# Mutating an antibody Fv against the phosphocarrier protein HPr

The target is HPr from Cutibacterium modestum: MIRSLVSVGLQASIHARVAAQVVLIASRFRSSAYVRSSGGTASLTQLADLLALDIDANDTIEILVDGSDEVMALEALTSFLENATPTKGHPYHEGHDH

The starting Fv is: VH: QVQLQESGPGLVKPSETLSLTCTVSGGSINGLLVGHGWIRQPPGKGLEWIGSIYFLGIISYNPSLKSRVTISVDTSKNQFSLKMNSMTAADTAVYYCARRDLERDNGIGGNSQKERVYWGQGTLVTVSS VL: QSALTQPPSVSGAPGQRVAISCTGSSANTGFGPFIHWYQQLPRTAPKLLIYGSDERESGVPDRFSGSQSGTSASLVITGLQPEDEADYFCQSEDPIKFEPVFGTGTKVTVL

Folding the sequences together gives this model.
Amino acid sequence: MIRSLVSVGLQASIHARVAAQVVLIASRFRSSAYVRSSGGTASLTQLADLLALDIDANDTIEILVDGSDEVMALEALTSFLENATPTKGHPYHEGHDH
Amino acid sequence: QVQLQESGPGLVKPSETLSLTCTVSGGSINGLLVGHGWIRQPPGKGLEWIGSIYFLGIISYNPSLKSRVTISVDTSKNQFSLKMNSMTAADTAVYYCARRDLERDNGIGGNSQKERVYWGQGTLVTVSS
Amino acid sequence: QSALTQPPSVSGAPGQRVAISCTGSSANTGFGPFIHWYQQLPRTAPKLLIYGSDERESGVPDRFSGSQSGTSASLVITGLQPEDEADYFCQSEDPIKFEPVFGTGTKVTVL
């Protein structure tokens, strides 16, 4: 098991889409991953638990990773969280598509 | 059993827009660890990923195609679609839709990862004047 | 986006062993944590053989095996059979951007 403190670089708090991206990134690895904050601990297999932590921009959180690929998993998760920018609300082209 | 079926025109004129739809049966398009995407293969050549869409509209596109590609989802029909603008002869290919399911086993003794990938049978799109 | 490098073809007699390499370049940041392998029979969609670099998909014979070391991965077919004649593709994926990259493909010929 390895762990790292991460300063969340988001322009806003972690919202559903950002949380889903974190869960998806974690899903690419064999390691178990958890986030610990002042609000508690969440497994990165449980989107609702992660959202319930209510993590804000510039919060410091702890990421805990345990498994055969834990180093790569921790690097990917910390890279995303430190450099994440708010997703623009433009997920699809609708209403103007003919 | 999850199944995917491409539908759309097999012939597109140069400069026009390709529009393809993939219908998913035997599984919901709205899975947290489920991805849907498009891959193409020019005749006699390799596979090129076009783009993928995940839960909550998380989208990723091939950077070389991104300027002319849009992928969308219609959850009421359990379908996802591809639009590709400004088609040229170089875009002639078999177009596949695909789905990726990731399952994690959190049973006693640790985590394991299972993965399934489903492909449509492919549809040939010819770009010809 | 650069493709992963594979030999264009390999061949072997029935019962023999063949190996297919898959190599990422030093400039290719899309070489993800795991390599997948697909088999494509003529005029059919690709079929997943190996995921997670070394895990066989359900129904894949154990004569197919995968391994990975650094920027190189390998698919090995032992006990080569006529039905193994197909195209084989490796695939990696950037785990942050979700950008898969396919290999150039290898035609396996059974002599």

Numbering is sequential along each chain. Antibody residues always carry VH or VL, and residues without a prefix belong to HPr.

The site centres on the HPr helix spanning A16 to R28 and the loop that follows, flanked by L47 on one side and M72 and A76 on the other. VH covers the start of the helix and reaches the loop backbone with CDR-H3, while VL meets R28, F29 and R30. All structures and changes in binding described here are computed, and none has been measured. Each mutant is compared with the reference, the best design so far, which is initially the starting Fv.

## 1. VH Y54→K + VH L56→I + VL P95→I

VH Y54 rests on L24, VH L56 touches A16 and hydrogen-bonds to R17 through its backbone, and VL P95 lies against R28 and F29. The mutant shows a large predicted loss.

VL I95 keeps the proline's partners, but VH K54 only grazes L24, and VH I56 lies on R17 without the hydrogen bond. A looser hold of CDR-H2 on the helix is the likely cause.

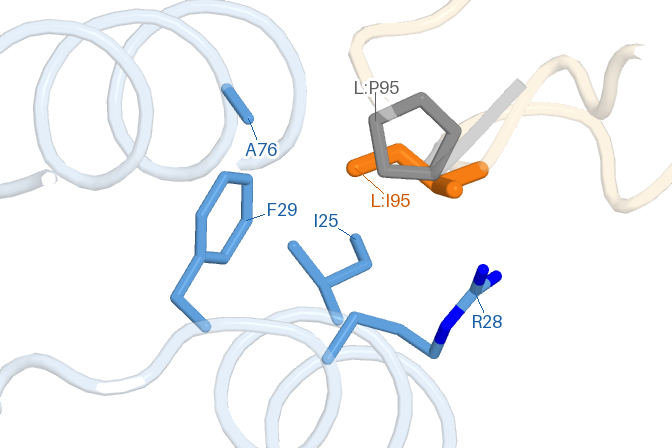
VL P95→I, with the old side chain gray, the new one orange, and HPr I25, R28, F29 and A76 blue. Dashes in these pictures mark polar contacts in a single prediction; a bond that most other predictions lack is treated as absent in the text.

## 2. VH Q113→L + VL P33→T + VL F34→L

VH Q113 hydrogen-bonds to the S27 backbone, VL P33 touches F29 and M72, and VL F34 covers F29 and R30. Predicted binding is essentially unchanged.

VH L113 cannot make that bond, but VL T33 meets R28 and F29, and VL L34 stays on R30. The loop remains covered, which may explain the tolerance.

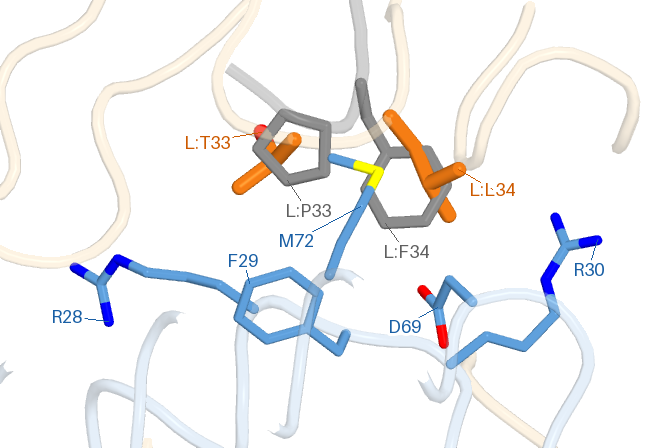
VL F34→L + VL P33→T, with HPr R28, F29, R30, D69 and M72.

## 3. VH F55→Y + VH L102→I + VL G32→Y + VL I96→V

VH F55 sits on L47, VH L102 on S27 and VL I96 on A76, while VL G32 has no lasting contact. The result is a predicted gain, and this mutant becomes the reference.

The Fv shifts, and the smaller VL V96 now touches both A76 and F80. VH I102 keeps S27, VH Y55 only brushes HPr, and VL Y32 finds no partner. A better fit on the hydrophobic A76/F80 patch is plausible, though no single mutation can take the credit.

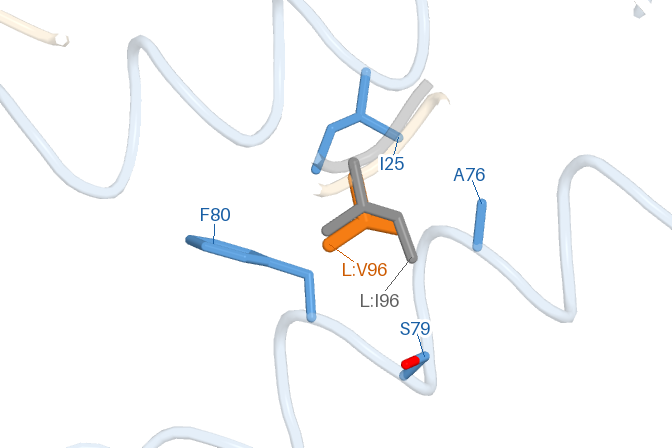
VL I96→V, with HPr I25, A76, S79 and F80.

## 4. VH Y54→I + VH R100→Y + VL F34→H

VH Y54 contacts L24, VH R100 lies against R28 despite their like charges, and VL F34 now covers R28 and F29. Predicted binding is sharply reduced.

VH I54 still reaches L24, but VH Y100 makes only glancing contact, and VL H34 keeps F29 alone. Uncovering R28 may cost more than removing the repulsion saves.

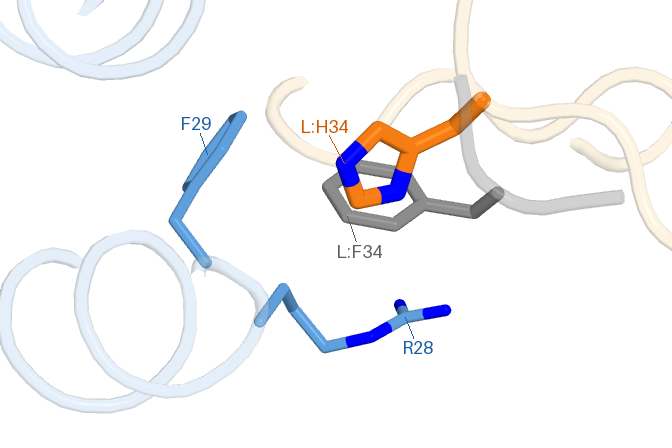
VL F34→H, with HPr R28 and F29.

## 5. VH L33→Y + VH R100→I + VL F98→Y

VH L33 touches L24 and S27, VH R100 flanks R28, and VL F98 spans L24, I25 and R28. Together the mutations are predicted to weaken binding.

In a shifted pose, VH Y33 reaches V23 and hydrogen-bonds to the T45 backbone. However, VH I100 scarcely meets R28, and VL Y98 retains only L24, perhaps because its hydroxyl suits that nonpolar surface poorly.

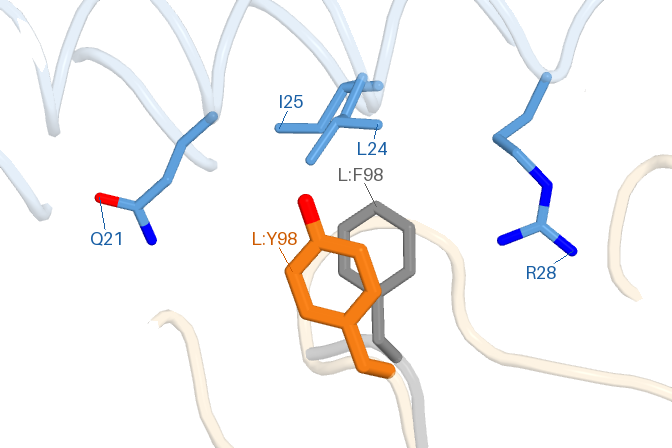
VL F98→Y, with HPr Q21, L24, I25 and R28.

## 6. VH L56→Q + VH R104→H + VH N106→Q + VL D54→Y

VH L56 holds A16 and R17, and VH R104 lies on S27 while hydrogen-bonding to the F29 and S31 backbone. VH N106 brushes T45, and VL D54 forms a salt bridge with R30. There is no appreciable change in predicted binding.

VH Q56 and VH H104 preserve the old hydrogen bonds, and the longer VH Q106 adds others to S43 and the A33 backbone. These may offset the salt bridge that VL Y54 gives up.

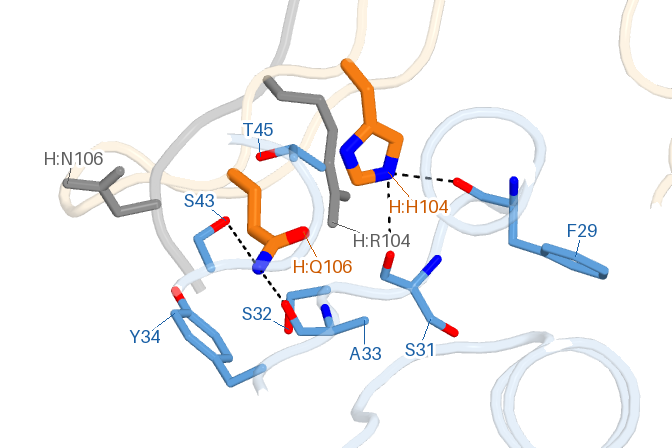
VH R104→H + VH N106→Q, with HPr F29, S31, S32, A33, S43 and T45.

## 7. VH L32→W + VH G107→N + VL E93→Y

VH L32 nestles among A20, V23 and L47, VH G107 has no regular partner, and VL E93 pairs with the charge of R28. A large predicted loss follows.

VH W32 only skims the surface, the Fv moves, and VH L56 releases A16 and R17. VH N107 stays free, while VL Y93 touches R28 without balancing its charge. Both the tryptophan's bulk and the missing salt bridge could contribute.

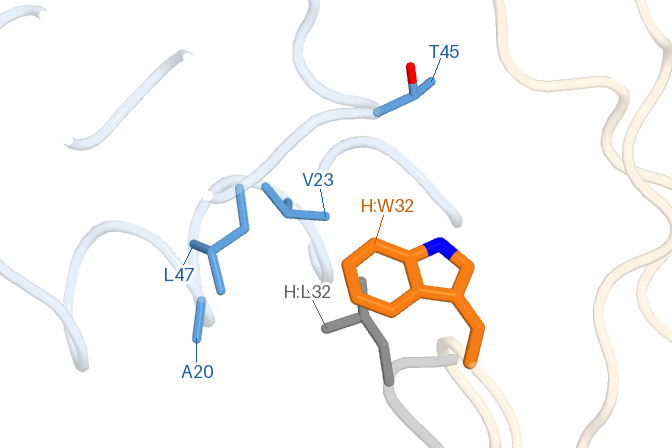
VH L32→W, with HPr A20, V23, T45 and L47.

## 8. VH I59→T + VL F31→R + VL Y32→L

None of the three old residues makes steady contact with HPr. Predicted binding is improved, and the mutant is carried forward as the reference.

Only VL R31 reaches the target, lying against M72. Elsewhere, VH R104 gains contact with T45 and a hydrogen bond to the S27 backbone, and VH Q113 bonds to the R28 backbone. Some of the benefit may therefore be indirect, through a better-seated CDR-H3.

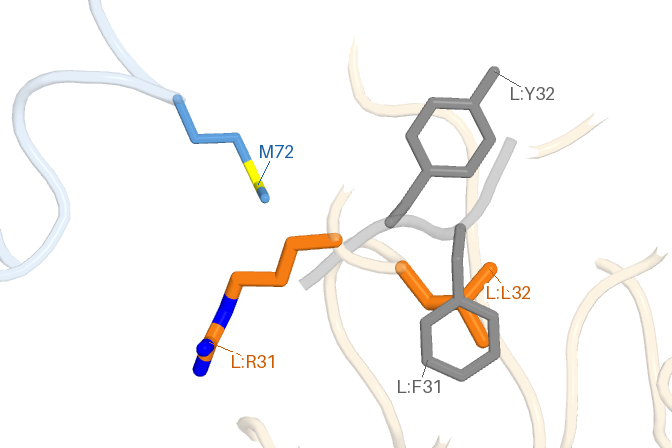
VL F31→R + VL Y32→L, with HPr M72 and the old binder superposed on the new pose.

## 9. VH L33→Y + VH N111→R + VL L32→Y

VH L33 rests on S27, VH N111 grazes R30 and S31, and VL L32 has no stable contact. This combination gives a predicted loss.

Both tyrosines add contacts, VH Y33 with V23 and T45, and VL Y32 with F29 and M72. VH R111 bonds to R30 backbone to backbone but brings like charges together. Meanwhile, VH Q113 and VH E115 stop packing against R28, which may outweigh the additions.

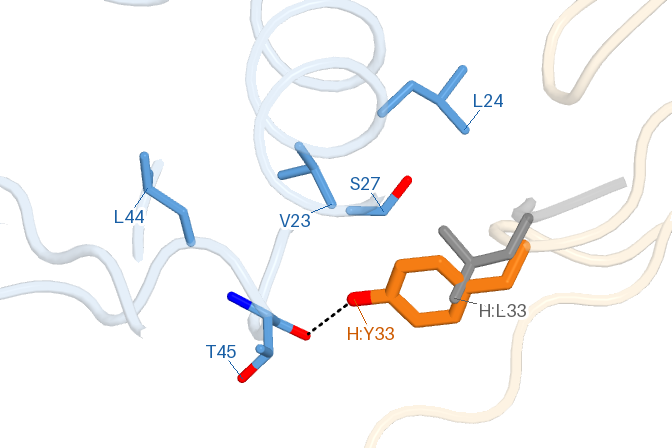
VH L33→Y, with HPr V23, L24, S27, L44 and T45.

## 10. VH N111→R + VH S112→R + VL L32→Y

VH N111 lightly touches R30 and S31, and the other two have no steady partners. Predicted binding is reduced.

None of the new side chains settles on HPr, yet VH R100, VH Q113 and VH E115 all lose their packing against R28. Extra positive charge may unsettle CDR-H3 beside this basic patch.

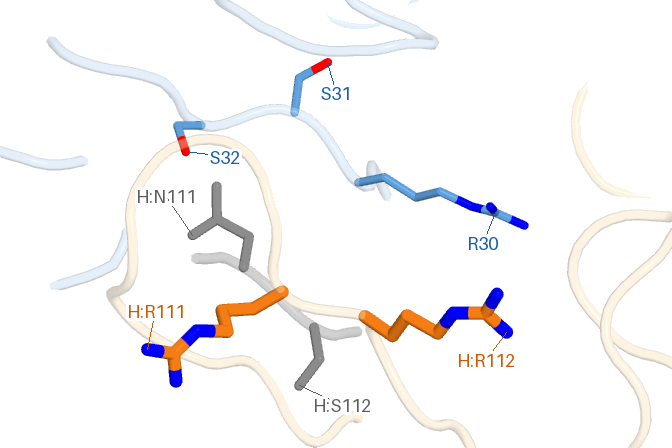
VH N111→R + VH S112→R, with HPr R30, S31 and S32.

## 11. VH N111→R + VH Q113→L + VL L32→Y

VH Q113 lies against R28 and hydrogen-bonds to its backbone, while VH N111 skims the loop and VL L32 is free. The mutant is predicted to bind more weakly.

VH R111 now bonds to S32, VH L113 moves to R30, and R28 also loses its hydrogen bond with VL H36. Mutants 9 to 11 all shed contacts around R28, but they share VH N111→R + VL L32→Y, so the effects of those two cannot be separated.

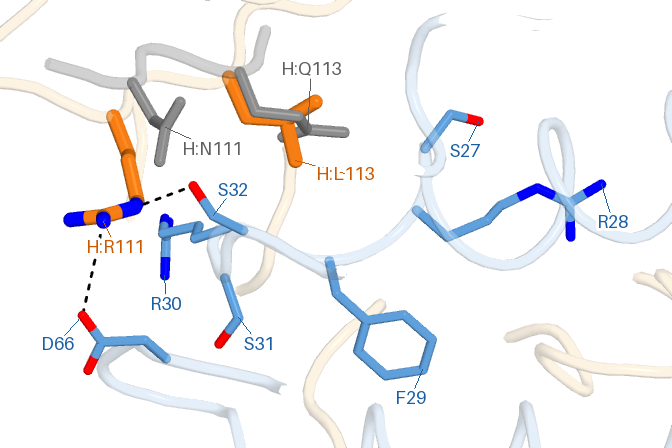
VH N111→R + VH Q113→L, with HPr S27 through S32 and D66.

## 12. VH L56→W + VH R100→W + VH I102→W + VH E115→Y

VH L56 holds A16 and R17. The other three surround R28, with VH I102 also on S27 and VH E115 supplying a salt bridge. The predicted loss is large.

VH W102 stays on R28, but VH W100 and VH Y115 disengage, and VH W56 lacks the backbone bond to R17. Aromatic bulk seems a poor substitute for the charged network, even with a new salt bridge between VL R31 and E75.

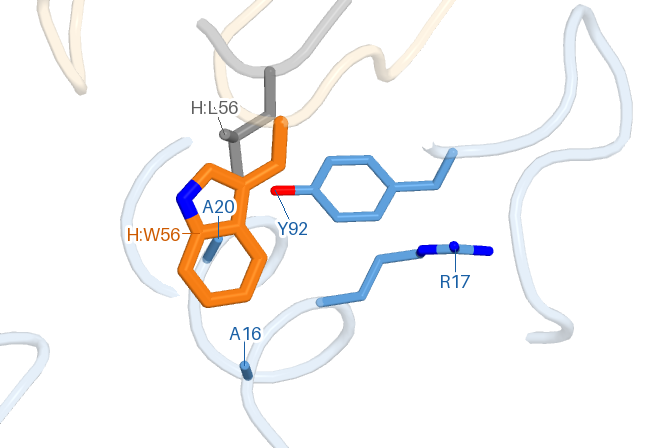
VH L56→W, with HPr A16, R17, A20 and Y92.

## 13. VH Y55→R + VH R104→K + VL V96→A

VH Y55 brushes A20 and L47, and VL V96 covers A76 and F80. VH R104 lies on S27 and T45 and bonds to the backbone of S27, F29 and S31. These mutations are predicted to weaken binding greatly.

The pose changes and VH R55 loses touch. VH K104 still donates backbone hydrogen bonds but lacks the arginine's packing, and VL A96 leaves A76 and F80. Lost surface contact at both sites is a likely explanation.

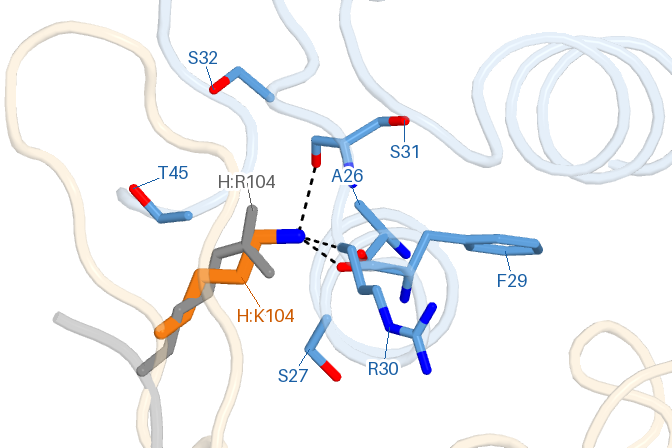
VH R104→K, with HPr A26, S27, F29 through S32 and T45.

## 14. VH R100→S + VL G52→L + VL V96→D + VL F98→N

VH R100 flanks R28, the VL G52 backbone bonds to R30, VL V96 covers A76 and F80, and VL F98 covers L24 and I25. Predicted binding falls steeply.

The complex cannot be modelled with confidence, so the new contacts are unknown. Placing aspartate and asparagine against hydrophobic surfaces would be expected to cost hydration with little in return.

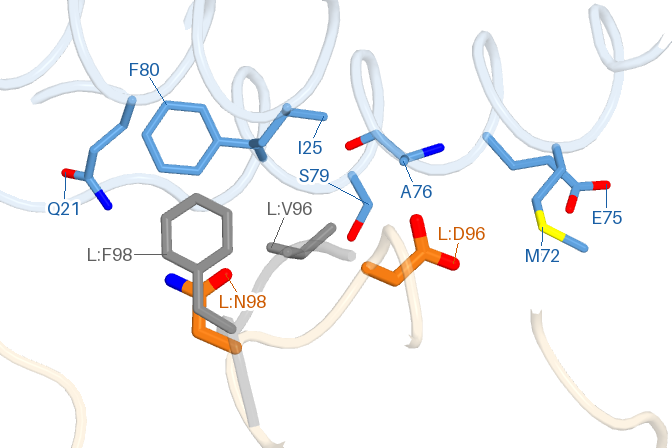
VL V96→D + VL F98→N, superposed on the earlier design's pose, with HPr Q21, I25, M72, E75, A76, S79 and F80.

## 15. VH I102→L + VH R104→Y + VL H36→Y + VL G52→D

VH I102 touches S27 and R28, VH R104 grips the backbone at the helix end, and VL H36 and VL G52 hydrogen-bond to R28 and R30, respectively. The outcome is a large predicted loss.

VL Y36 keeps its bond and VL D52 forms a salt bridge with R30, but the Fv shifts and VH L102 hardly reaches HPr. VH Y104 retains the packing without the backbone hydrogen bonds, which probably contributes to the loss.

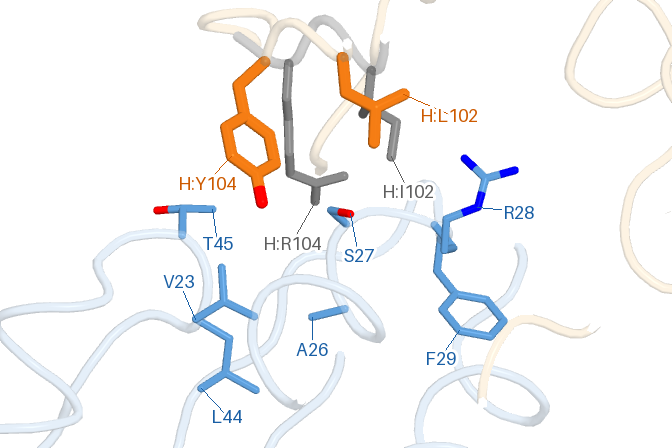
VH R104→Y + VH I102→L, with HPr V23, A26 through F29, L44 and T45.

## The resulting design

The best design overall is mutant 8: VH: QVQLQESGPGLVKPSETLSLTCTVSGGSINGLLVGHGWIRQPPGKGLEWIGSIYYLGITSYNPSLKSRVTISVDTSKNQFSLKMNSMTAADTAVYYCARRDIERDNGIGGNSQKERVYWGQGTLVTVSS VL: QSALTQPPSVSGAPGQRVAISCTGSSANTGRLPFIHWYQQLPRTAPKLLIYGSDERESGVPDRFSGSQSGTSASLVITGLQPEDEADYFCQSEDPVKFEPVFGTGTKVTVL

Relative to the start, it carries VH F55→Y + VH I59→T + VH L102→I + VL F31→R + VL G32→L + VL I96→V. Its interface is confidently modelled, and its predicted binding is greatly improved.

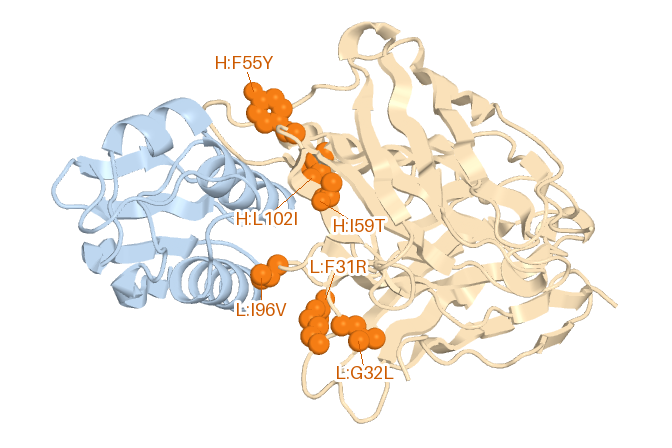
The final complex, with HPr pale blue, the Fv pale orange, and side chains that differ from the start as orange spheres.

## What HPr wants from a binder

Because the mutations come in groups, preferences at single positions are inferences. Above all, the predictions favor enclosing R28, with acids at VH E115 and VL E93, hydrogen bonds from VL H36 and VH Q113, and packing from VH R100, VH I102 and VL F34. Every mutant that replaces VH R100 shows a predicted loss, despite the like charge it removes. R30 pairs with VL D54 and VL E55, although one mutant tolerates losing the former.

At VH 104, the favored side chain both packs and donates hydrogen bonds to the loop backbone. Arginine and histidine do both, whereas lysine and tyrosine each do only one.

The nonpolar surfaces favor fitted hydrophobic or aromatic partners: VH L32 on V23 and L47, VH Y54 on L24, VL F98 on L24 and I25, and VL V96 on A76 and F80. VH L56 and VH I58 hold the start of the helix, helped by backbone bonds from CDR-H2 to R17. The predictions argue against polar or oversized replacements on these patches, extra arginines around VH 111, and peripheral contacts gained at the expense of those around R28.